Substitutions in a minibinder against a Burkholderiales phospholipase D

The target is phospholipase D from Burkholderiales, possibly a single domain of it.

Target sequence: MNEILASLGILHERAQQTRLITPYADGLSAFEAFLASAAQPGARLRTMIYGCTLQPFFDALIASHKAGCDVRVIFDHTQAAGKAEAPQIERLMAAGLKDSEQFLIGTSPVHHQIVHLKATVICTPDGKAMVEDGSWNYSVSASQQLNDLCFTESDQLARYYEEAFDRLWDWVKANEPQYQKSITEDER

Starting binder sequence: GKEEMYERLRKRLKEAKDREEQINILTGMIVALKVFLGFSKEEVADKIVELMKEVGMTEEDKAKLVKRVKEHVQSPDKDLEEIIRLIESR

All structures and changes in binding described here are computed predictions, and none has been confirmed by measurement.

1. The first mutant carries L37S in binder helix 2, where leucine rests against target A33. The predicted outcome is a loss of affinity. Serine only grazes A33, although binder M5 now reaches that residue and binder V31 meets target L20. A small polar side chain probably covers the alanine methyl group less well than leucine does. The starting design remains the parent sequence.

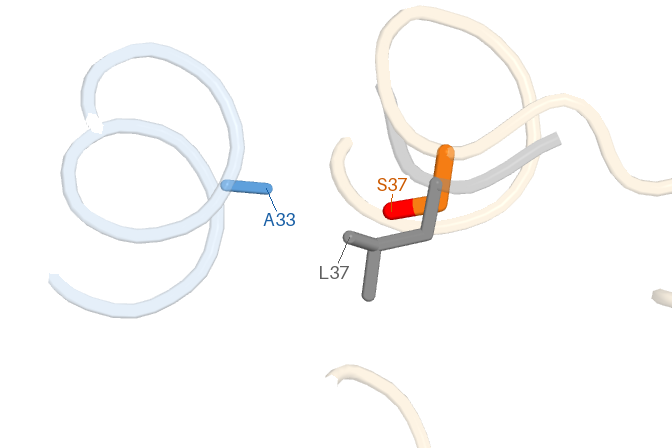
L37S beside target A33, with the old side chain in gray, the new one in orange and target residues in blue. Each close-up shows one of several predicted models, with close polar atoms joined by dashes; the text counts only contacts that most of the models share.

2. This mutant combines N24D and F36Y in helix 2. Binder N24 contacts target P23 and Y24, hydrogen-bonds to the P23 backbone and forms a backbone-to-backbone bond with D26. Binder F36 lies against target A30, A33, F34, M130 and F151. In this model, the pair leaves the binder far worse at binding, and it is discarded. No reliable bound arrangement emerges. Aspartate lacks asparagine's side-chain donor and brings negative charge near target D26, while tyrosine adds a hydroxyl to a nonpolar patch. Either could be responsible.

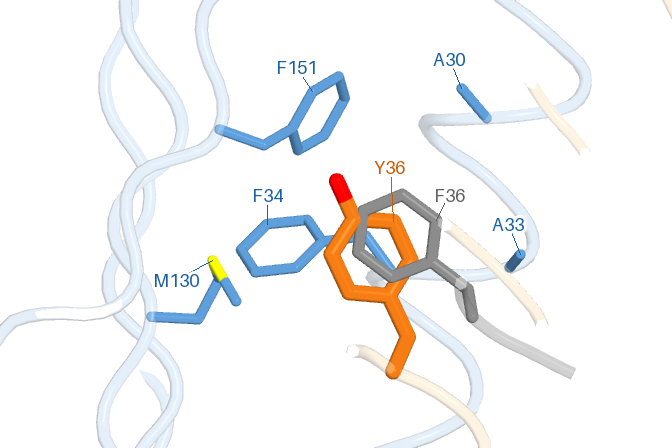
F36Y with target A30, A33, F34, M130 and F151.

3. R12I replaces a helix 1 arginine that forms a salt bridge with target D26, touches L28 and hydrogen-bonds to S29. Once it is made, the binder is expected to grip far more loosely than the parent sequence, which is retained. Isoleucine merely brushes target E32. Binder V31 gains contacts with target T18 and A30, while binder R68 loses its hydrogen bond to the target Y24 backbone. The likely cause is that a short, uncharged side chain cannot replace arginine's polar interactions.

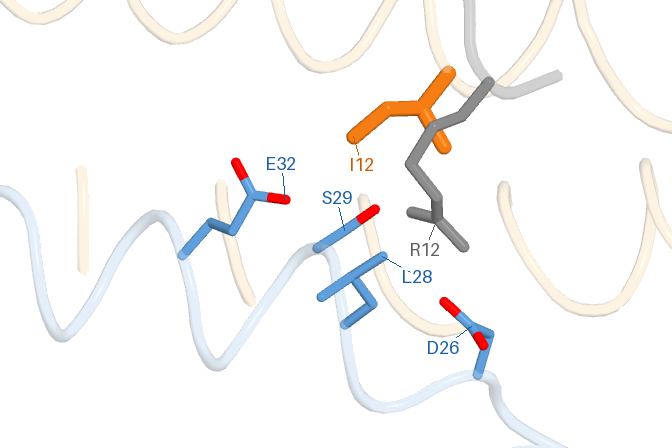
R12I with target D26, L28, S29 and E32.

4. L37I exchanges the leucine over target A33 for its isomer. For predicted binding, the substitution is detrimental, and it is dropped. Isoleucine makes only marginal contact with A33. Binder strand 1 also loses its V73 contact with target L20 and its hydrogen bonds from Q74 to R19 and from S75 to T18. Since both serine and isoleucine fall short, leucine's shape and reach seem to matter beyond hydrophobicity alone.

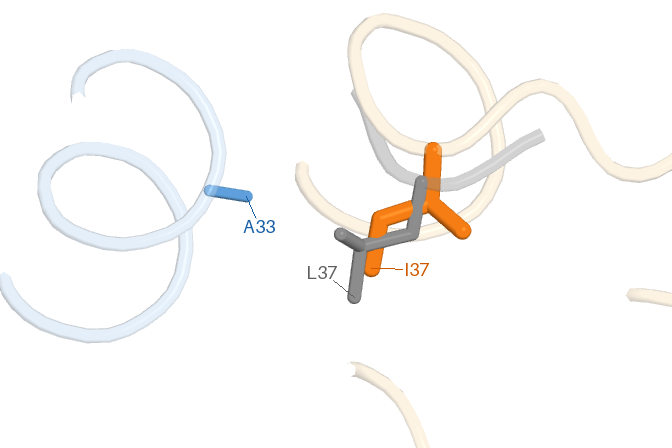
L37I beside target A33.

5. P76Y alters the loop after binder strand 1, where proline sits against target Q16 and Q17. The prediction is a gain of affinity, and this mutant becomes the parent sequence. Tyrosine contacts target R14 and Q17 and forms a backbone-to-backbone hydrogen bond with Q17. Binder V31 gains target T18, L20 and A30, while R68 loses its hydrogen bond to target Y24. Proline has no backbone NH, so replacing it plausibly lets the binder pair further along the target strand.

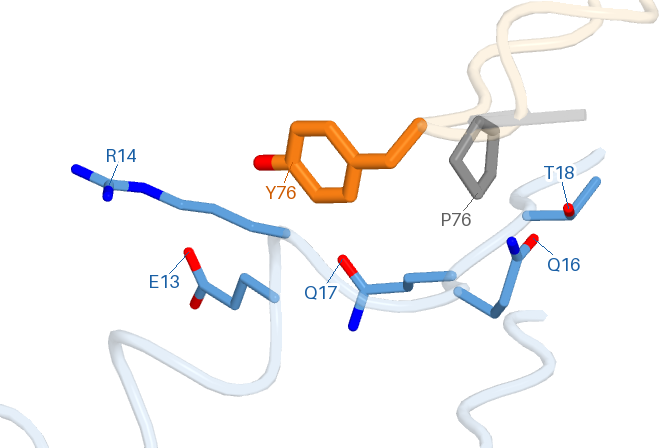
P76Y with target E13, R14, Q16, Q17 and T18.

6. R12L and F36L are introduced together. In the current parent sequence, binder R12 touches target L28, hydrogen-bonds to S29 and forms its salt bridge with E32, while F36 covers target A30, A33, F34, M130 and F151. The model indicates a far poorer binder, so neither substitution is kept. The complex cannot be modelled with confidence. Given the R12I result, losing arginine may be explanation enough, and the effect of F36L remains unknown.

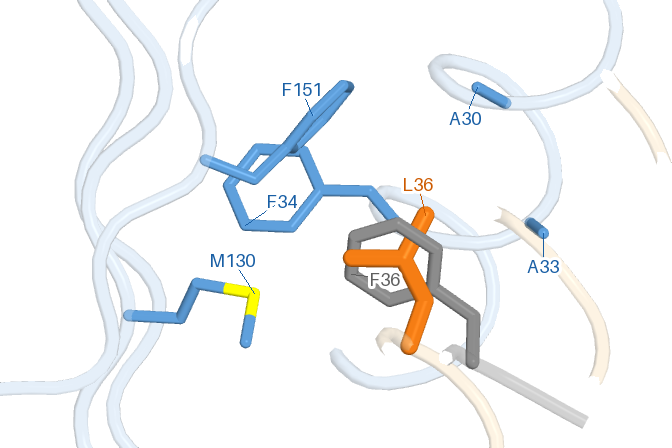
F36L with target A30, A33, F34, M130 and F151.

7. H72F changes a helix 4 histidine that lies against target Y24 and shares a backbone hydrogen bond with I21. The mutant is predicted to hold the target about as tightly as the parent sequence, which stays in place. Phenylalanine preserves both interactions and adds packing against I21. Either ring apparently suits this site, and the added contact brings no clear advantage.

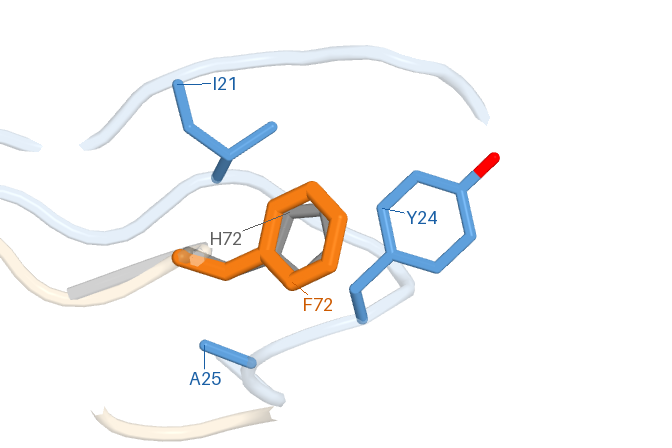
H72F with target I21, Y24 and A25.

8. This mutant pairs M5Q in helix 1 with R68K in helix 4. Binder M5 rests against target E32, and R68 against target Y24. For modelled binding, the combination is strongly detrimental and is set aside. It yields no trustworthy placement on the target. Glutamine is more polar than methionine, and lysine lacks arginine's flat guanidinium group, but this mutant alone cannot show which change matters.

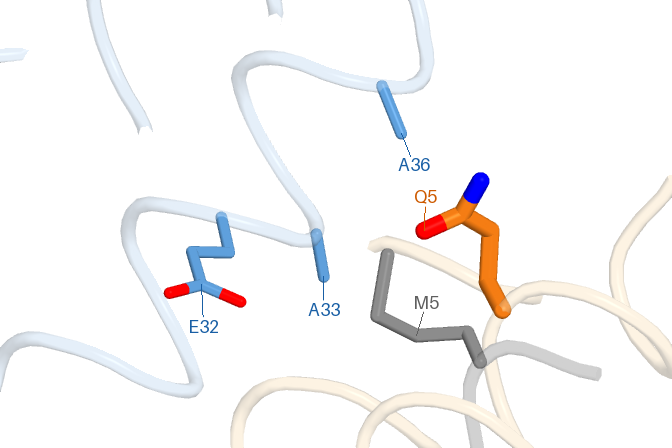
M5Q with target E32, A33 and A36.

9. H72F returns, together with Y76D. Binder H72 contacts target Y24 and the I21 backbone, while Y76 touches target R14 and Q17 and bonds to the Q17 backbone. The predicted outcome is higher affinity, and both substitutions enter the parent sequence. F72 again adds packing against I21. D76 keeps the backbone pairing, makes a further hydrogen bond to the Q17 backbone and touches Q16. Because H72F alone was neutral, the gain probably comes from aspartate, by itself or in concert with F72. Position 76 evidently does not require an aromatic ring.

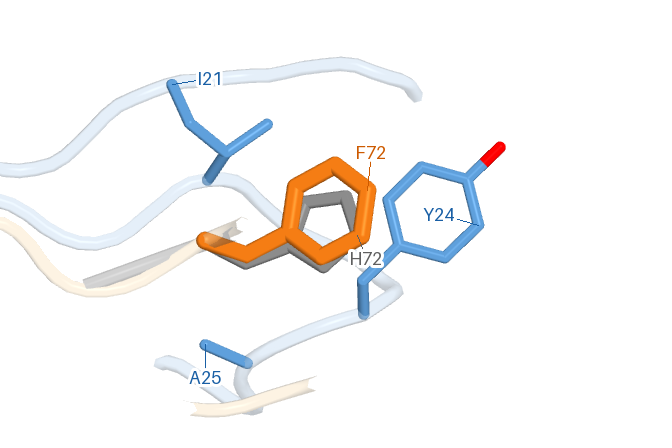
H72F with target I21, Y24 and A25.

10. R68K is now combined with V73A in strand 1. Binder R68 lies against target Y24, and V73 against target L20. In this model, the mutant binds less well, and the parent sequence is unchanged. Lysine scarcely reaches Y24, alanine only skims target R19, L20 and A25, and binder V31 loses target A30. Both substitutions thin the packing, and alanine is also less suited to a strand than valine, so either could contribute.

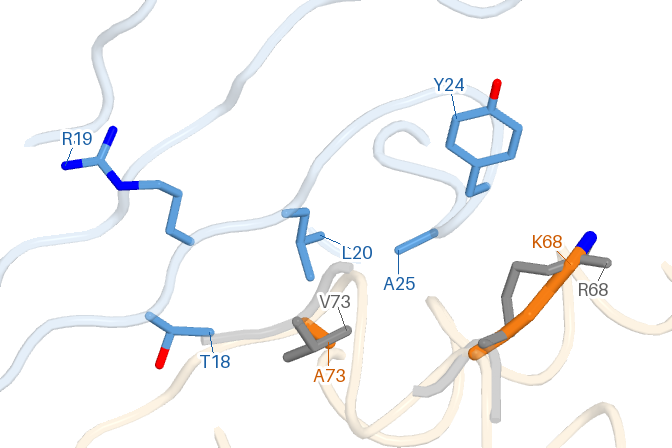
V73A and R68K with target T18, R19, L20, Y24 and A25.

11. G28P replaces a helix 2 glycine that lies in faint contact with target D26, S29 and A30. With this substitution, the computed grip is far looser than that of the parent sequence, and glycine stays. Proline presses against target L20, A25 and D26, but binder N24 loses its packing with target P23, and V31 loses L20 and A30. The ring probably crowds a close approach between the proteins and may distort the helix.

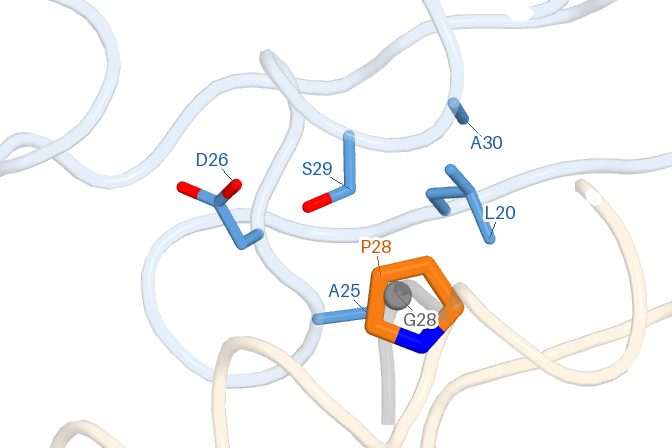
G28P with target L20, A25, D26, S29 and A30.

12. R68K is made alone, replacing the arginine beside target Y24. For predicted binding it is neutral, and it is not adopted. Lysine again makes little contact with Y24, so close packing here seems dispensable. This points to V73A as the main liability in mutant 10. It also casts suspicion on M5Q in mutant 8, although that mutant had a different parent sequence.

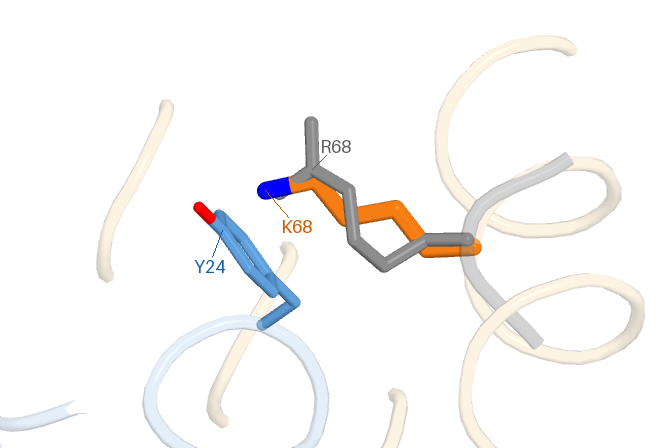
R68K beside target Y24.

13. S75T modifies a strand 1 serine that touches and hydrogen-bonds to target T18. The prediction is essentially no change in affinity, and serine is retained. Threonine keeps both interactions. The shared hydroxyl is probably the useful feature, with the extra methyl group tolerated but adding little.

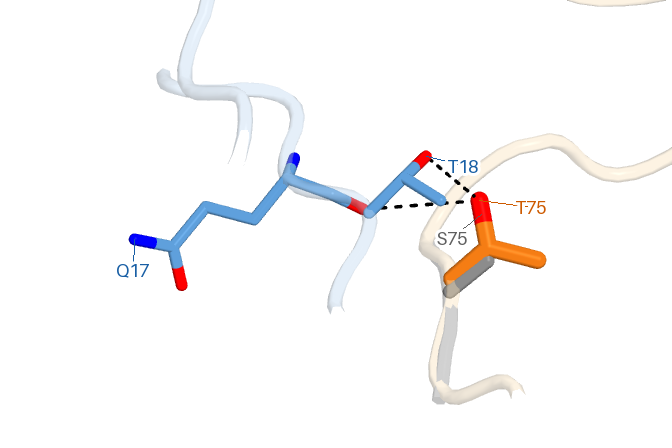
S75T with target Q17 and T18.

14. F36N replaces the helix 2 phenylalanine that covers target A30, A33, F34, M130 and F151. In this model, the binder becomes better at binding, and the mutant is the new parent sequence. Asparagine gives up M130, stays against A33, F34 and F151, and hydrogen-bonds to the A30 backbone. Binder M5, V31 and V35 gain target A33, F151 and T18, respectively, while binder A32 loses target S29 and V73 loosens from L20. A smaller side chain with a backbone partner may let helix 2 settle more favorably. The earlier tyrosine and leucine came with other substitutions, so they do not test this idea.

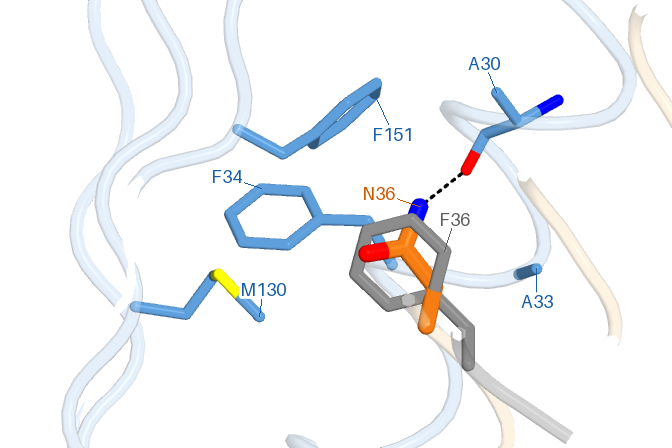
F36N with target A30, A33, F34, M130 and F151.

15. This mutant combines R12T and V73H. Binder R12 forms a salt bridge with target D26 and touches L28, while V73 now only skims target T18, R19, L20 and A25. The mutant is expected to grip far more loosely than the parent sequence and is not carried forward. Threonine makes no persistent target contact. Histidine meets L20 and binder D77 reaches target Q16, but N24 and F72 lose their packing with target P23 and I21. Loss of arginine is the likelier cause, given R12I, though V73H may contribute.

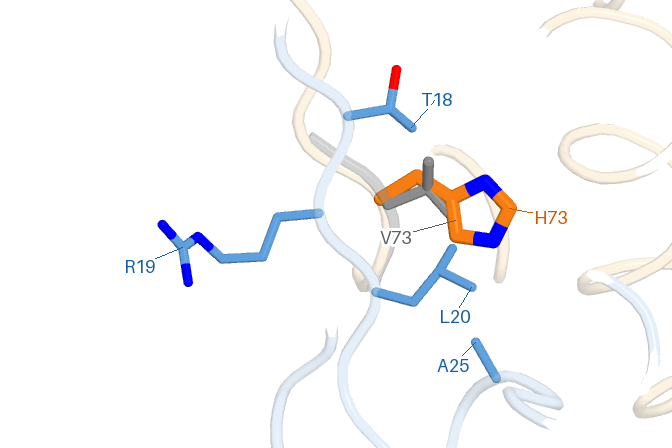
V73H with target T18, R19, L20 and A25.

16. N24Y replaces the helix 2 asparagine that lies against target P23 and Y24 and hydrogen-bonds to the backbone at P23 and D26. For predicted binding, it is strongly detrimental and is rejected. Tyrosine touches target Y24, A25 and D26, but both hydrogen bonds disappear. Binder I25, V31 and F72 lose packing with target D26, L20 and I21, respectively, although M5 gains target A36. The bulky ring probably displaces the binder from a loop that asparagine fits closely.

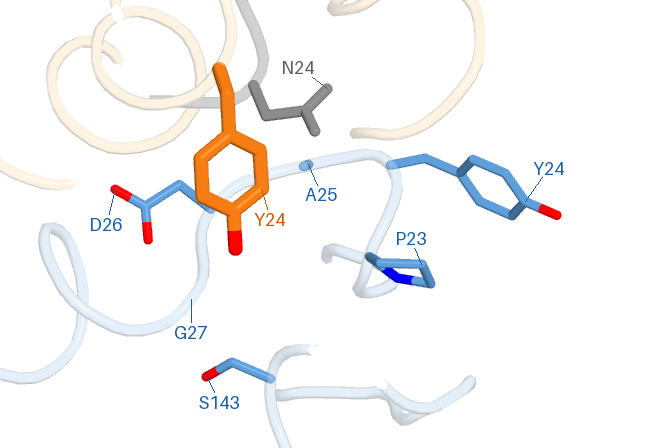
N24Y with target P23, Y24, A25, D26, G27 and S143.

The best design overall is mutant 14, which differs from the start by F36N, H72F and P76D. It is predicted to bind far better than the starting design, and its interface is modelled with confidence.

Final binder sequence: GKEEMYERLRKRLKEAKDREEQINILTGMIVALKVNLGFSKEEVADKIVELMKEVGMTEEDKAKLVKRVKEFVQSDDKDLEEIIRLIESR

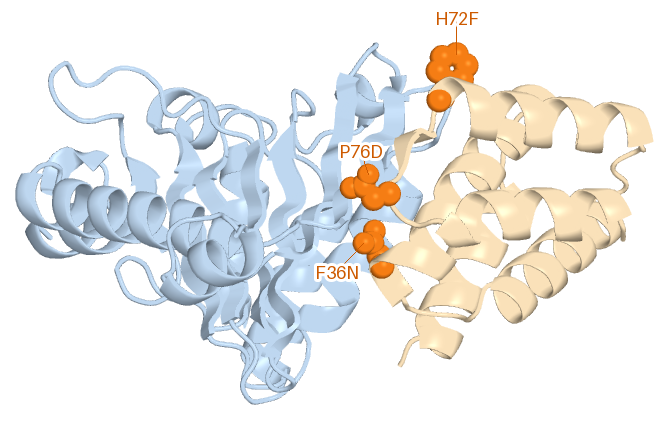
The whole final complex, with the target in pale blue, the binder in pale orange and the side chains that differ from the start as orange spheres.

Around the target's P23–D26 loop and the helix that follows, the predictions favor arginine at binder position 12, within reach of target D26 or E32, along with a hydrogen-bonding asparagine at 24 and glycine over proline at 28. Along that target helix they favor leucine at binder 37 against A33, and asparagine over phenylalanine at 36, bonded to the A30 backbone. Binder M5 and the salt bridge from R8 to target E32 are worth preserving, though neither is tested alone. The same holds for binder V31, which contacts target T18, L20, A30 and F151.

Along the target strand from Q16 to I21, the predictions favor backbone pairing through binder positions 72, 74 and 76. Histidine or phenylalanine serves at 72, serine or threonine at 75, and valine appears preferable to alanine at 73. Position 76 does better without proline, with aspartate in the best design, while 68 accepts arginine or lysine. The changes to avoid, according to the model, are short uncharged residues at 12, a bulky ring at 24, proline at 28 or 76, and serine or isoleucine at 37.